Shaping a nanobody against a DUF551 domain-containing protein

An aspartate sits midway along a short, acidic strand of the target, a DUF551 domain-containing protein from Bacillota, with leucine and isoleucine side chains close by. The starting nanobody reaches this aspartate with both its CDR2 and CDR3 loops. All structures here are computer predictions, and every effect on binding is estimated from them rather than measured.

Target sequence: MARIKVFNKEYLTKELGLPYDCELIEDDIIDTTRWSIVHEIVFEDNGKFYMTTYSEGATEYQNERPWEYEDEVKCTEVELKEVKVKKWIPVED

Starting nanobody: EVQLVESGGGLVKPGGSLRLSCAASGFTFDTYVMAWFRQAPGKEREFVSAIRINGIARYARSVKGRFTISRDNAKNSLYLQMNSLRAEDTAVYYCAANSRQTISNFAERYDYWGQGTLVTVSS

Folding the sequences together gives this model.
Amino acid sequence: MARIKVFNKEYLTKELGLPYDCELIEDDIIDTTRWSIVHEIVFEDNGKFYMTTYSEGATEYQNERPWEYEDEVKCTEVELKEVKVKKWIPVED
Amino acid sequence: EVQLVESGGGLVKPGGSLRLSCAASGFTFDTYVMAWFRQAPGKEREFVSAIRINGIARYARSVKGRFTISRDNAKNSLYLQMNSLRAEDTAVYYCAANSRQTISNFAERYDYWGQGTLVTVSS
């Protein structure tokens, strides 16, 4: 089961400066629609790493702000691990 | 073959400036996130700055306001303008590339690396 921590939005945006005024661990664009760009981010807080998403407007005419309609943000505690996966790999000569 | 070749390192006094370049070949430069990392003697390689294909950049807290990353997709080149240099900026600087739309502080998340260029900031 994933470890979930619920953060106050004001803590994330004002104390930690997420997502723009901070040093993120990772920032991955995972979806782009006509109206929004969806980011999956990893940040550090008190020695632990957390993953969450936010959306922002895709153009100058879309003013969606990160977590605009949220008072609290659910974040997943994460760690960077090496994992093995099975893949079909081309035979090379 | 993919190649990243850094240049522009050297010796500079505190408060001085340097401009690093990274020439890229062997891949479609304008589809990659590009980054600078650095490694001081006895320390782990650390993130300095990265820039997306659209020019949006992120910086490590220690260099923000002093360093400016830029890219020239027509020349397949990445740059780092370093101003107000300090002794703690002394390191080998590495160019790195990532085919994903991911900016990361973790070096293992980048696919290709240059050989590095030495920057020494000393009185």

Residues are numbered sequentially along each chain, not by an antibody scheme. The aspartate is target Asp27, which forms salt bridges with binder Arg52 and Arg58. CDR3 runs alongside target Ile25, Asp27 and Ile29, pairing backbone to backbone. Each variant makes one substitution in the current lead, meaning the best design so far.

Q: What does I103Q, which puts a polar amide in place of a CDR3 isoleucine, do?

A: The variant is predicted to bind worse, so the starting design remains the current lead. Binder Ile103 makes a backbone hydrogen bond with target Asp27. The glutamine variant cannot be placed reliably on the target, which leaves its contacts and the cause of the decline uncertain.

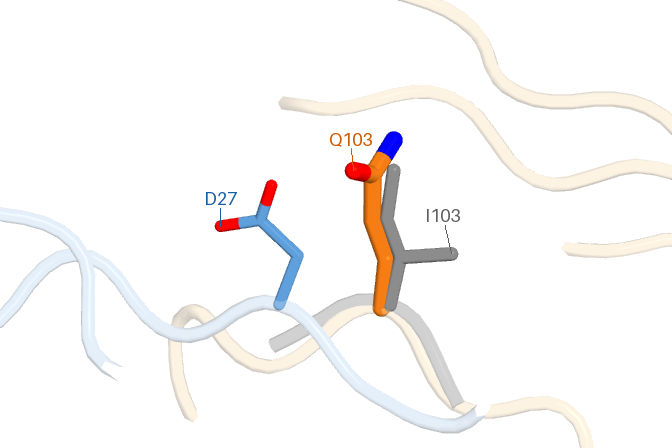
I103Q beside target Asp27, with the old side chain in gray, the new one in orange and the target in blue. Throughout, dashed lines are the polar contacts of just the one model drawn; the text goes by what most predictions agree on, which may be fewer bonds.

Q: What happens when R52F exchanges a positive charge in CDR2 for an aromatic ring?

A: This variant is predicted to bind far better and becomes the current lead. Binder Arg52 has a salt bridge with target Asp27, hydrogen bonds to its backbone and rests on Ile29. Phe52 gives up the polar bonds and lies against both residues. Elsewhere, binder Lys64 gains a hydrogen bond to the backbone of target Tyr20, and binder Phe106 leaves target Phe49. A ring may cover this patch without the cost of stripping water from a charged group.

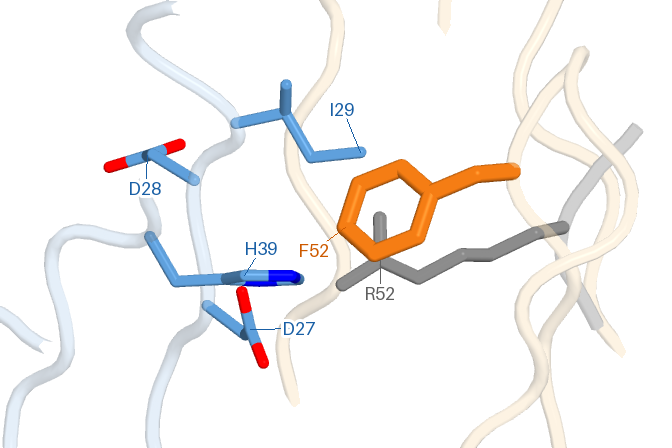
R52F with target Asp27, Asp28, Ile29 and His39.

Q: How does N105I, a hydrophobic substitution in CDR3, fare?

A: Predicted binding is about the same, and Asn105 stays. Isoleucine keeps the backbone pairing and packing with target Ile25 but loses asparagine's hydrogen bond and packing with target Leu24. Binder Ile103 also slips off Leu24. Those contacts may be dispensable, or offset by a more hydrophobic surface against Ile25.

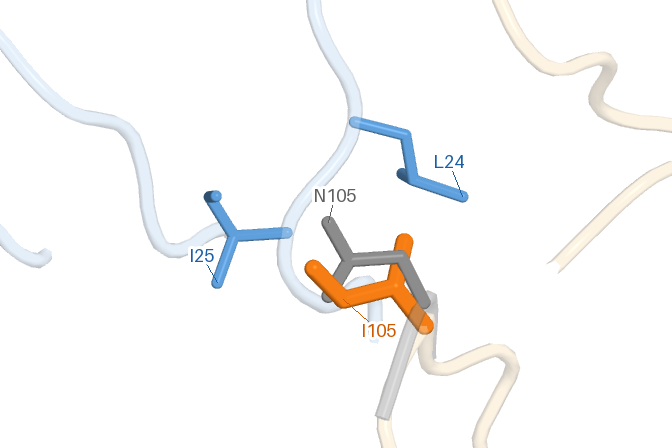
N105I next to target Leu24 and Ile25.

Q: What if F52V puts a small, branched side chain in CDR2?

A: It is predicted to bind far worse, and Phe52 is kept. Valine still touches target Ile29 but no longer covers Asp27. Binder Arg61 also trades its packing against target Cys22 for a hydrogen bond with Glu23. Valine is probably too short to span the patch.

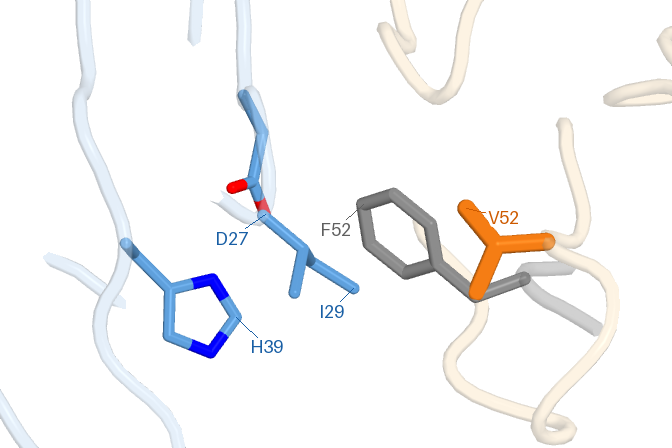
F52V with target Asp27, Ile29 and His39.

Q: And F52T, which brings a hydroxyl to the same position?

A: This too is predicted to bind far worse than the current lead. Threonine retains target Ile29 and loses Asp27, and a new contact between binder Ile56 and target Ile29 does not compensate. Since threonine and valine are alike in shape, size seems to matter more than polarity here.

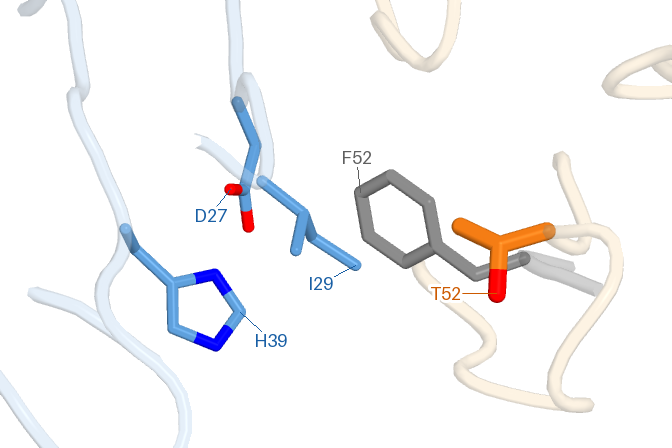
F52T beside target Asp27, Ile29 and His39.

Q: How does F52L, with a larger aliphatic side chain, compare?

A: Leucine is also predicted to bind far worse, so Phe52 remains. It meets target Ile29 but misses Asp27, while binder Thr102 loses its packing against target Glu26. Hydrophobicity alone appears insufficient, which points to the ring's broad, flat face.

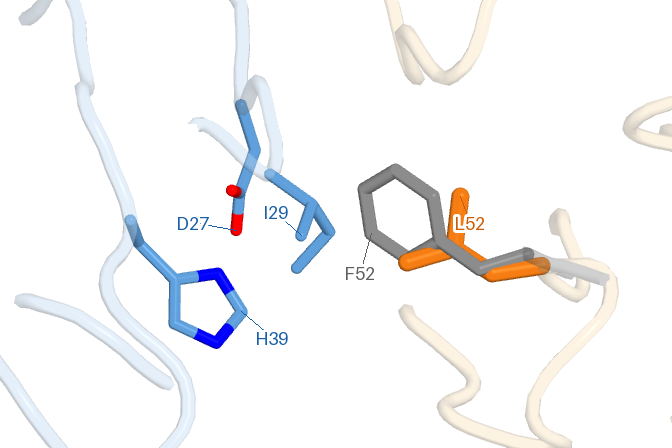
F52L near target Asp27, Ile29 and His39.

Q: What comes of I103K, which sets a positive charge beside the acidic strand?

A: The variant is predicted to bind far worse and is dropped. Lysine preserves the backbone pairing with target Asp27 and leans on that residue, but replaces isoleucine's packing against target Leu24 with a hydrogen bond to its backbone. Among other shifts, binder Phe47 also leaves Leu24, and binder Arg100 gains a salt bridge with target Asp28. Taken with the glutamine result, this suggests that position 103 needs a hydrophobic or strand-favoring side chain more than extra polar bonds.

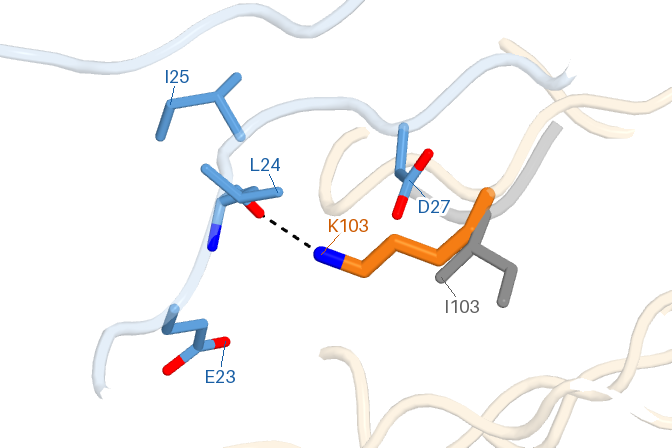
I103K among target Glu23, Leu24, Ile25 and Asp27.

Q: What is the effect of F106L, from aromatic to aliphatic in CDR3?

A: It is predicted to bind better, and the current lead now carries R52F/F106L. Both side chains rest against target Leu80, and the only other change is a lost hydrogen bond from binder Arg61 to the backbone of target Asp21. The contacts do not explain the gain.

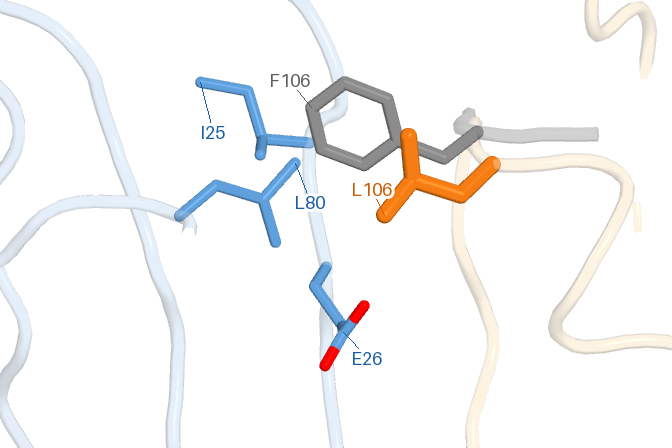
F106L with target Ile25, Glu26 and Leu80.

Q: What happens when R58E reverses a charge in CDR2?

A: This variant is predicted to bind far worse, and Arg58 stays. The arginine lies against target Tyr20 and Leu24, forms a salt bridge with Asp27 and hydrogen bonds to Tyr54. No trustworthy arrangement of the complex emerges with glutamate, so repulsion from Asp27 is only a plausible explanation.

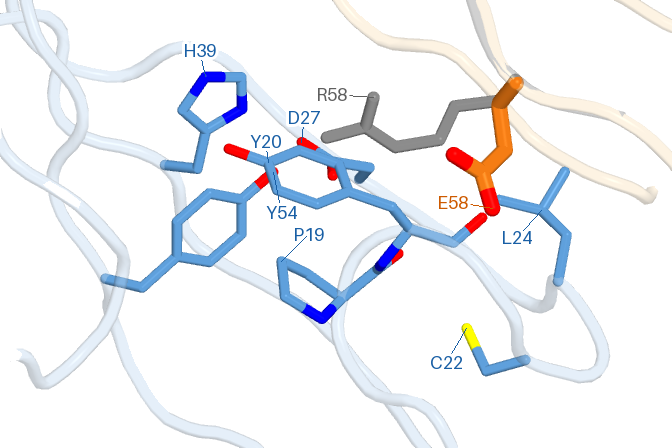
R58E laid onto the earlier design's pose, with target residues including Tyr20, Leu24, Asp27 and Tyr54.

Q: How does I56S, which makes a CDR2 side chain small and polar, turn out?

A: It is predicted to bind better and joins the current lead. Binder Ile56 only grazes target Ile37, His39 and Glu56, and serine just brushes Glu56. Meanwhile, binder Arg61 gains hydrogen bonds to the backbones of target Leu16 and Asp21. Serine may suit a loosely contacting, water-exposed position, though the benefit could also come through Arg61.

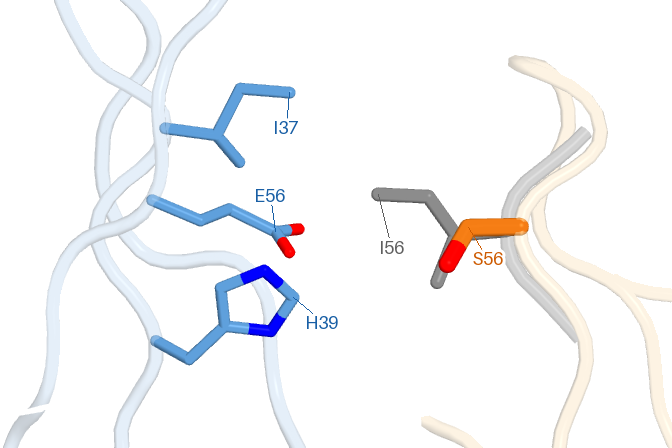
I56S near target Ile37, His39 and Glu56.

Q: What does Y59M, replacing a CDR2 ring with a flexible chain, do?

A: Predicted binding is essentially unchanged, and Tyr59 is retained. Either side chain makes only glancing contact with target Cys22, although the variant loses the packing of binder Asn105 against target Leu24. Position 59 seems to contribute little to the interface.

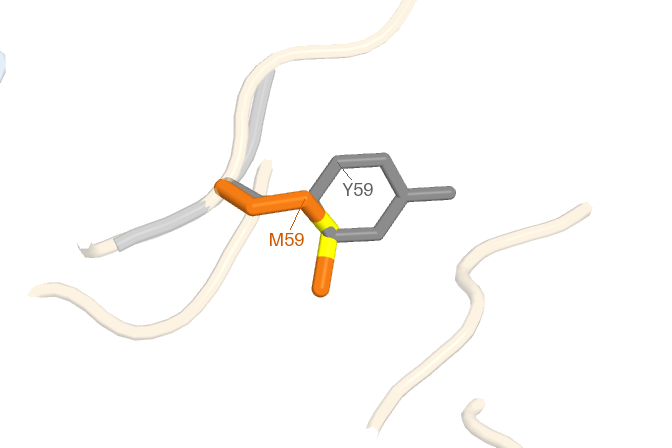
Y59M, with no target residue close enough to be drawn.

Q: What if R58P introduces a proline into CDR2?

A: The variant is predicted to bind far worse and is set aside. Proline still touches target Leu24 but loses arginine's contacts with Tyr20, Asp27 and Tyr54. Several neighboring contacts also go, though binder Lys64 gains a salt bridge with target Asp21. Both replacements at position 58 suggest that arginine's reach and charge matter, and proline may also strain the backbone.

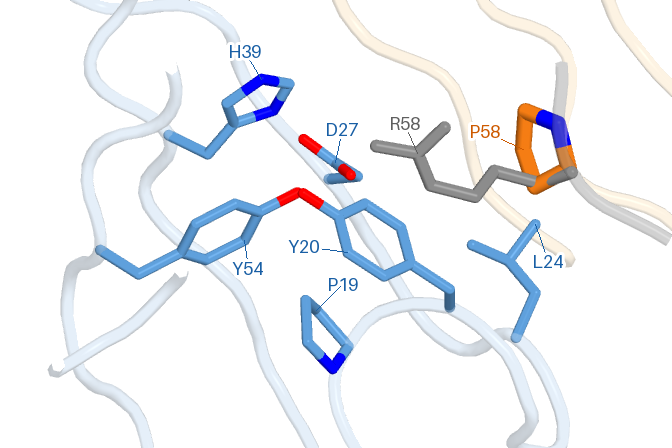
R58P with target residues including Tyr20, Leu24, Asp27 and Tyr54.

Q: How does L106K, adding a charge to CDR3, fare?

A: It is predicted to bind worse, so Leu106 stays. Leucine sits against target Leu80, whereas lysine hardly reaches it. That nonpolar neighbor probably favors a nonpolar partner, however acidic the target is overall.

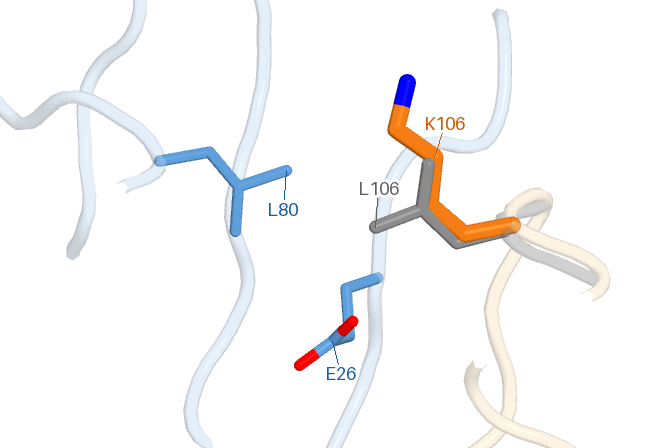
L106K beside target Glu26 and Leu80.

Q: What follows when N105Y places an aromatic ring in CDR3?

A: This variant is predicted to bind far worse, leaving the current lead unchanged. Tyrosine keeps the packing against target Leu24 and Ile25 and the backbone pairing with Ile25, but loses the hydrogen bond to Leu24. Isoleucine loses that bond with little effect, so bulk is the likelier problem. Consistent with a nudged interface, binder Phe47 leaves target Leu24 and binder Arg61 loses its bonds to target Leu16 and Asp21, while binder Lys64 and Leu106 pick up new contacts.

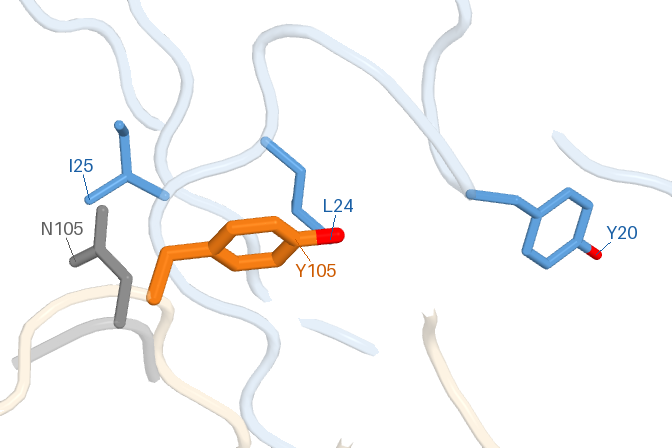
N105Y with target Tyr20, Leu24 and Ile25.

Q: What does S104V, trading a CDR3 hydroxyl for a branched hydrocarbon, do?

A: It is predicted to bind far worse, and Ser104 is kept. The serine nestles against target Glu26 and hydrogen bonds both to it and to the backbone of Ile25. The valine variant's placement is too uncertain to read contacts from, but the missing hydroxyl and added bulk are both possible causes.

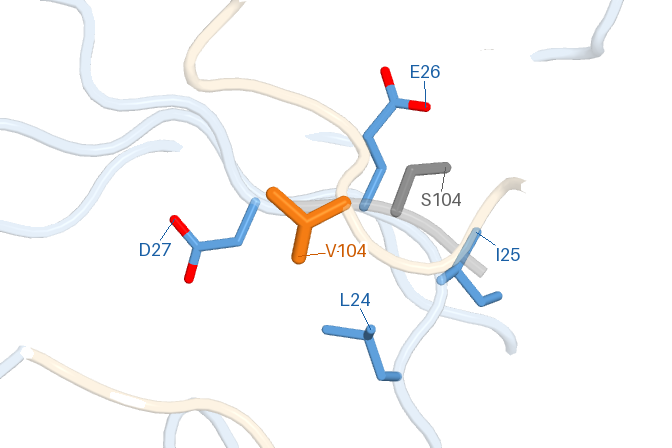
S104V laid onto the earlier design's pose, with target Leu24, Ile25, Glu26 and Asp27.

Q: How does F52L behave now that the binder carries Ser56 and Leu106?

A: Again it is predicted to bind far worse, and Phe52 stays. Here the ring covers target Asp27, Ile29 and His39, while leucine reaches only Ile29. A new salt bridge from binder Lys64 to target Asp21 does not make up the difference, so the preference for the ring appears to hold in both backgrounds.

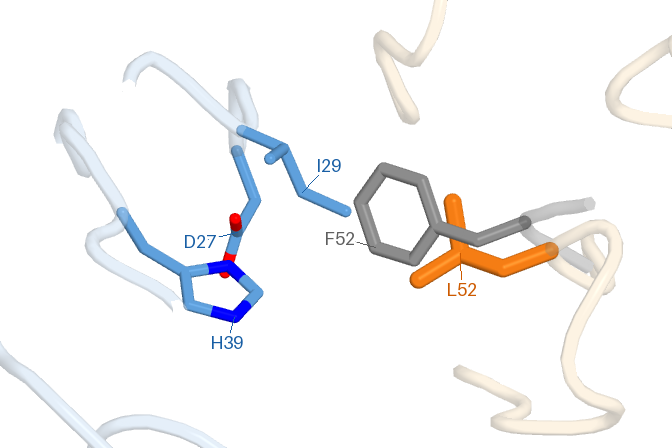
F52L alongside target Asp27, Ile29 and His39.

The best design of the series carries R52F/I56S/F106L. It is predicted to bind far better than the starting nanobody, and its interface is modelled with confidence.

Final nanobody: EVQLVESGGGLVKPGGSLRLSCAASGFTFDTYVMAWFRQAPGKEREFVSAIFINGSARYARSVKGRFTISRDNAKNSLYLQMNSLRAEDTAVYYCAANSRQTISNLAERYDYWGQGTLVTVSS

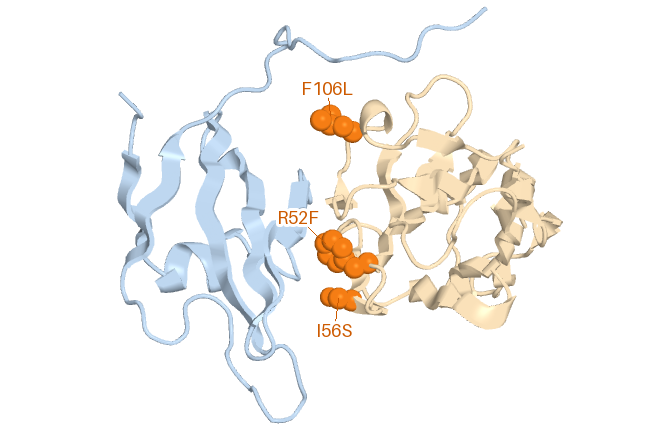
The whole final complex, with the target in pale blue, the binder in pale orange and the R52F/I56S/F106L side chains as orange spheres.

The predictions favor a binder whose CDR3 pairs its backbone with target Ile25, Asp27 and Ile29. Along that loop, they favor isoleucine at 103 against target Leu24, a small hydroxyl-bearing serine at 104 for target Glu26, a modestly sized asparagine or isoleucine at 105, and leucine at 106 against target Leu80. In CDR2, they favor a flat phenylalanine at 52 over target Asp27, Ile29 and His39, with arginine at 58 supplying the salt bridge to Asp27. At the rim, binder position 56 does better with serine than isoleucine, and 59 accepts tyrosine or methionine.

On the binder, the predictions argue against smaller side chains in place of Phe52, the loss of Arg58, long polar residues at 103, valine at 104 and a bulky ring at 105. They also discourage adding positive charge merely because the target is acidic, since positions 52, 103 and 106 each do better with a well-fitting nonpolar side chain.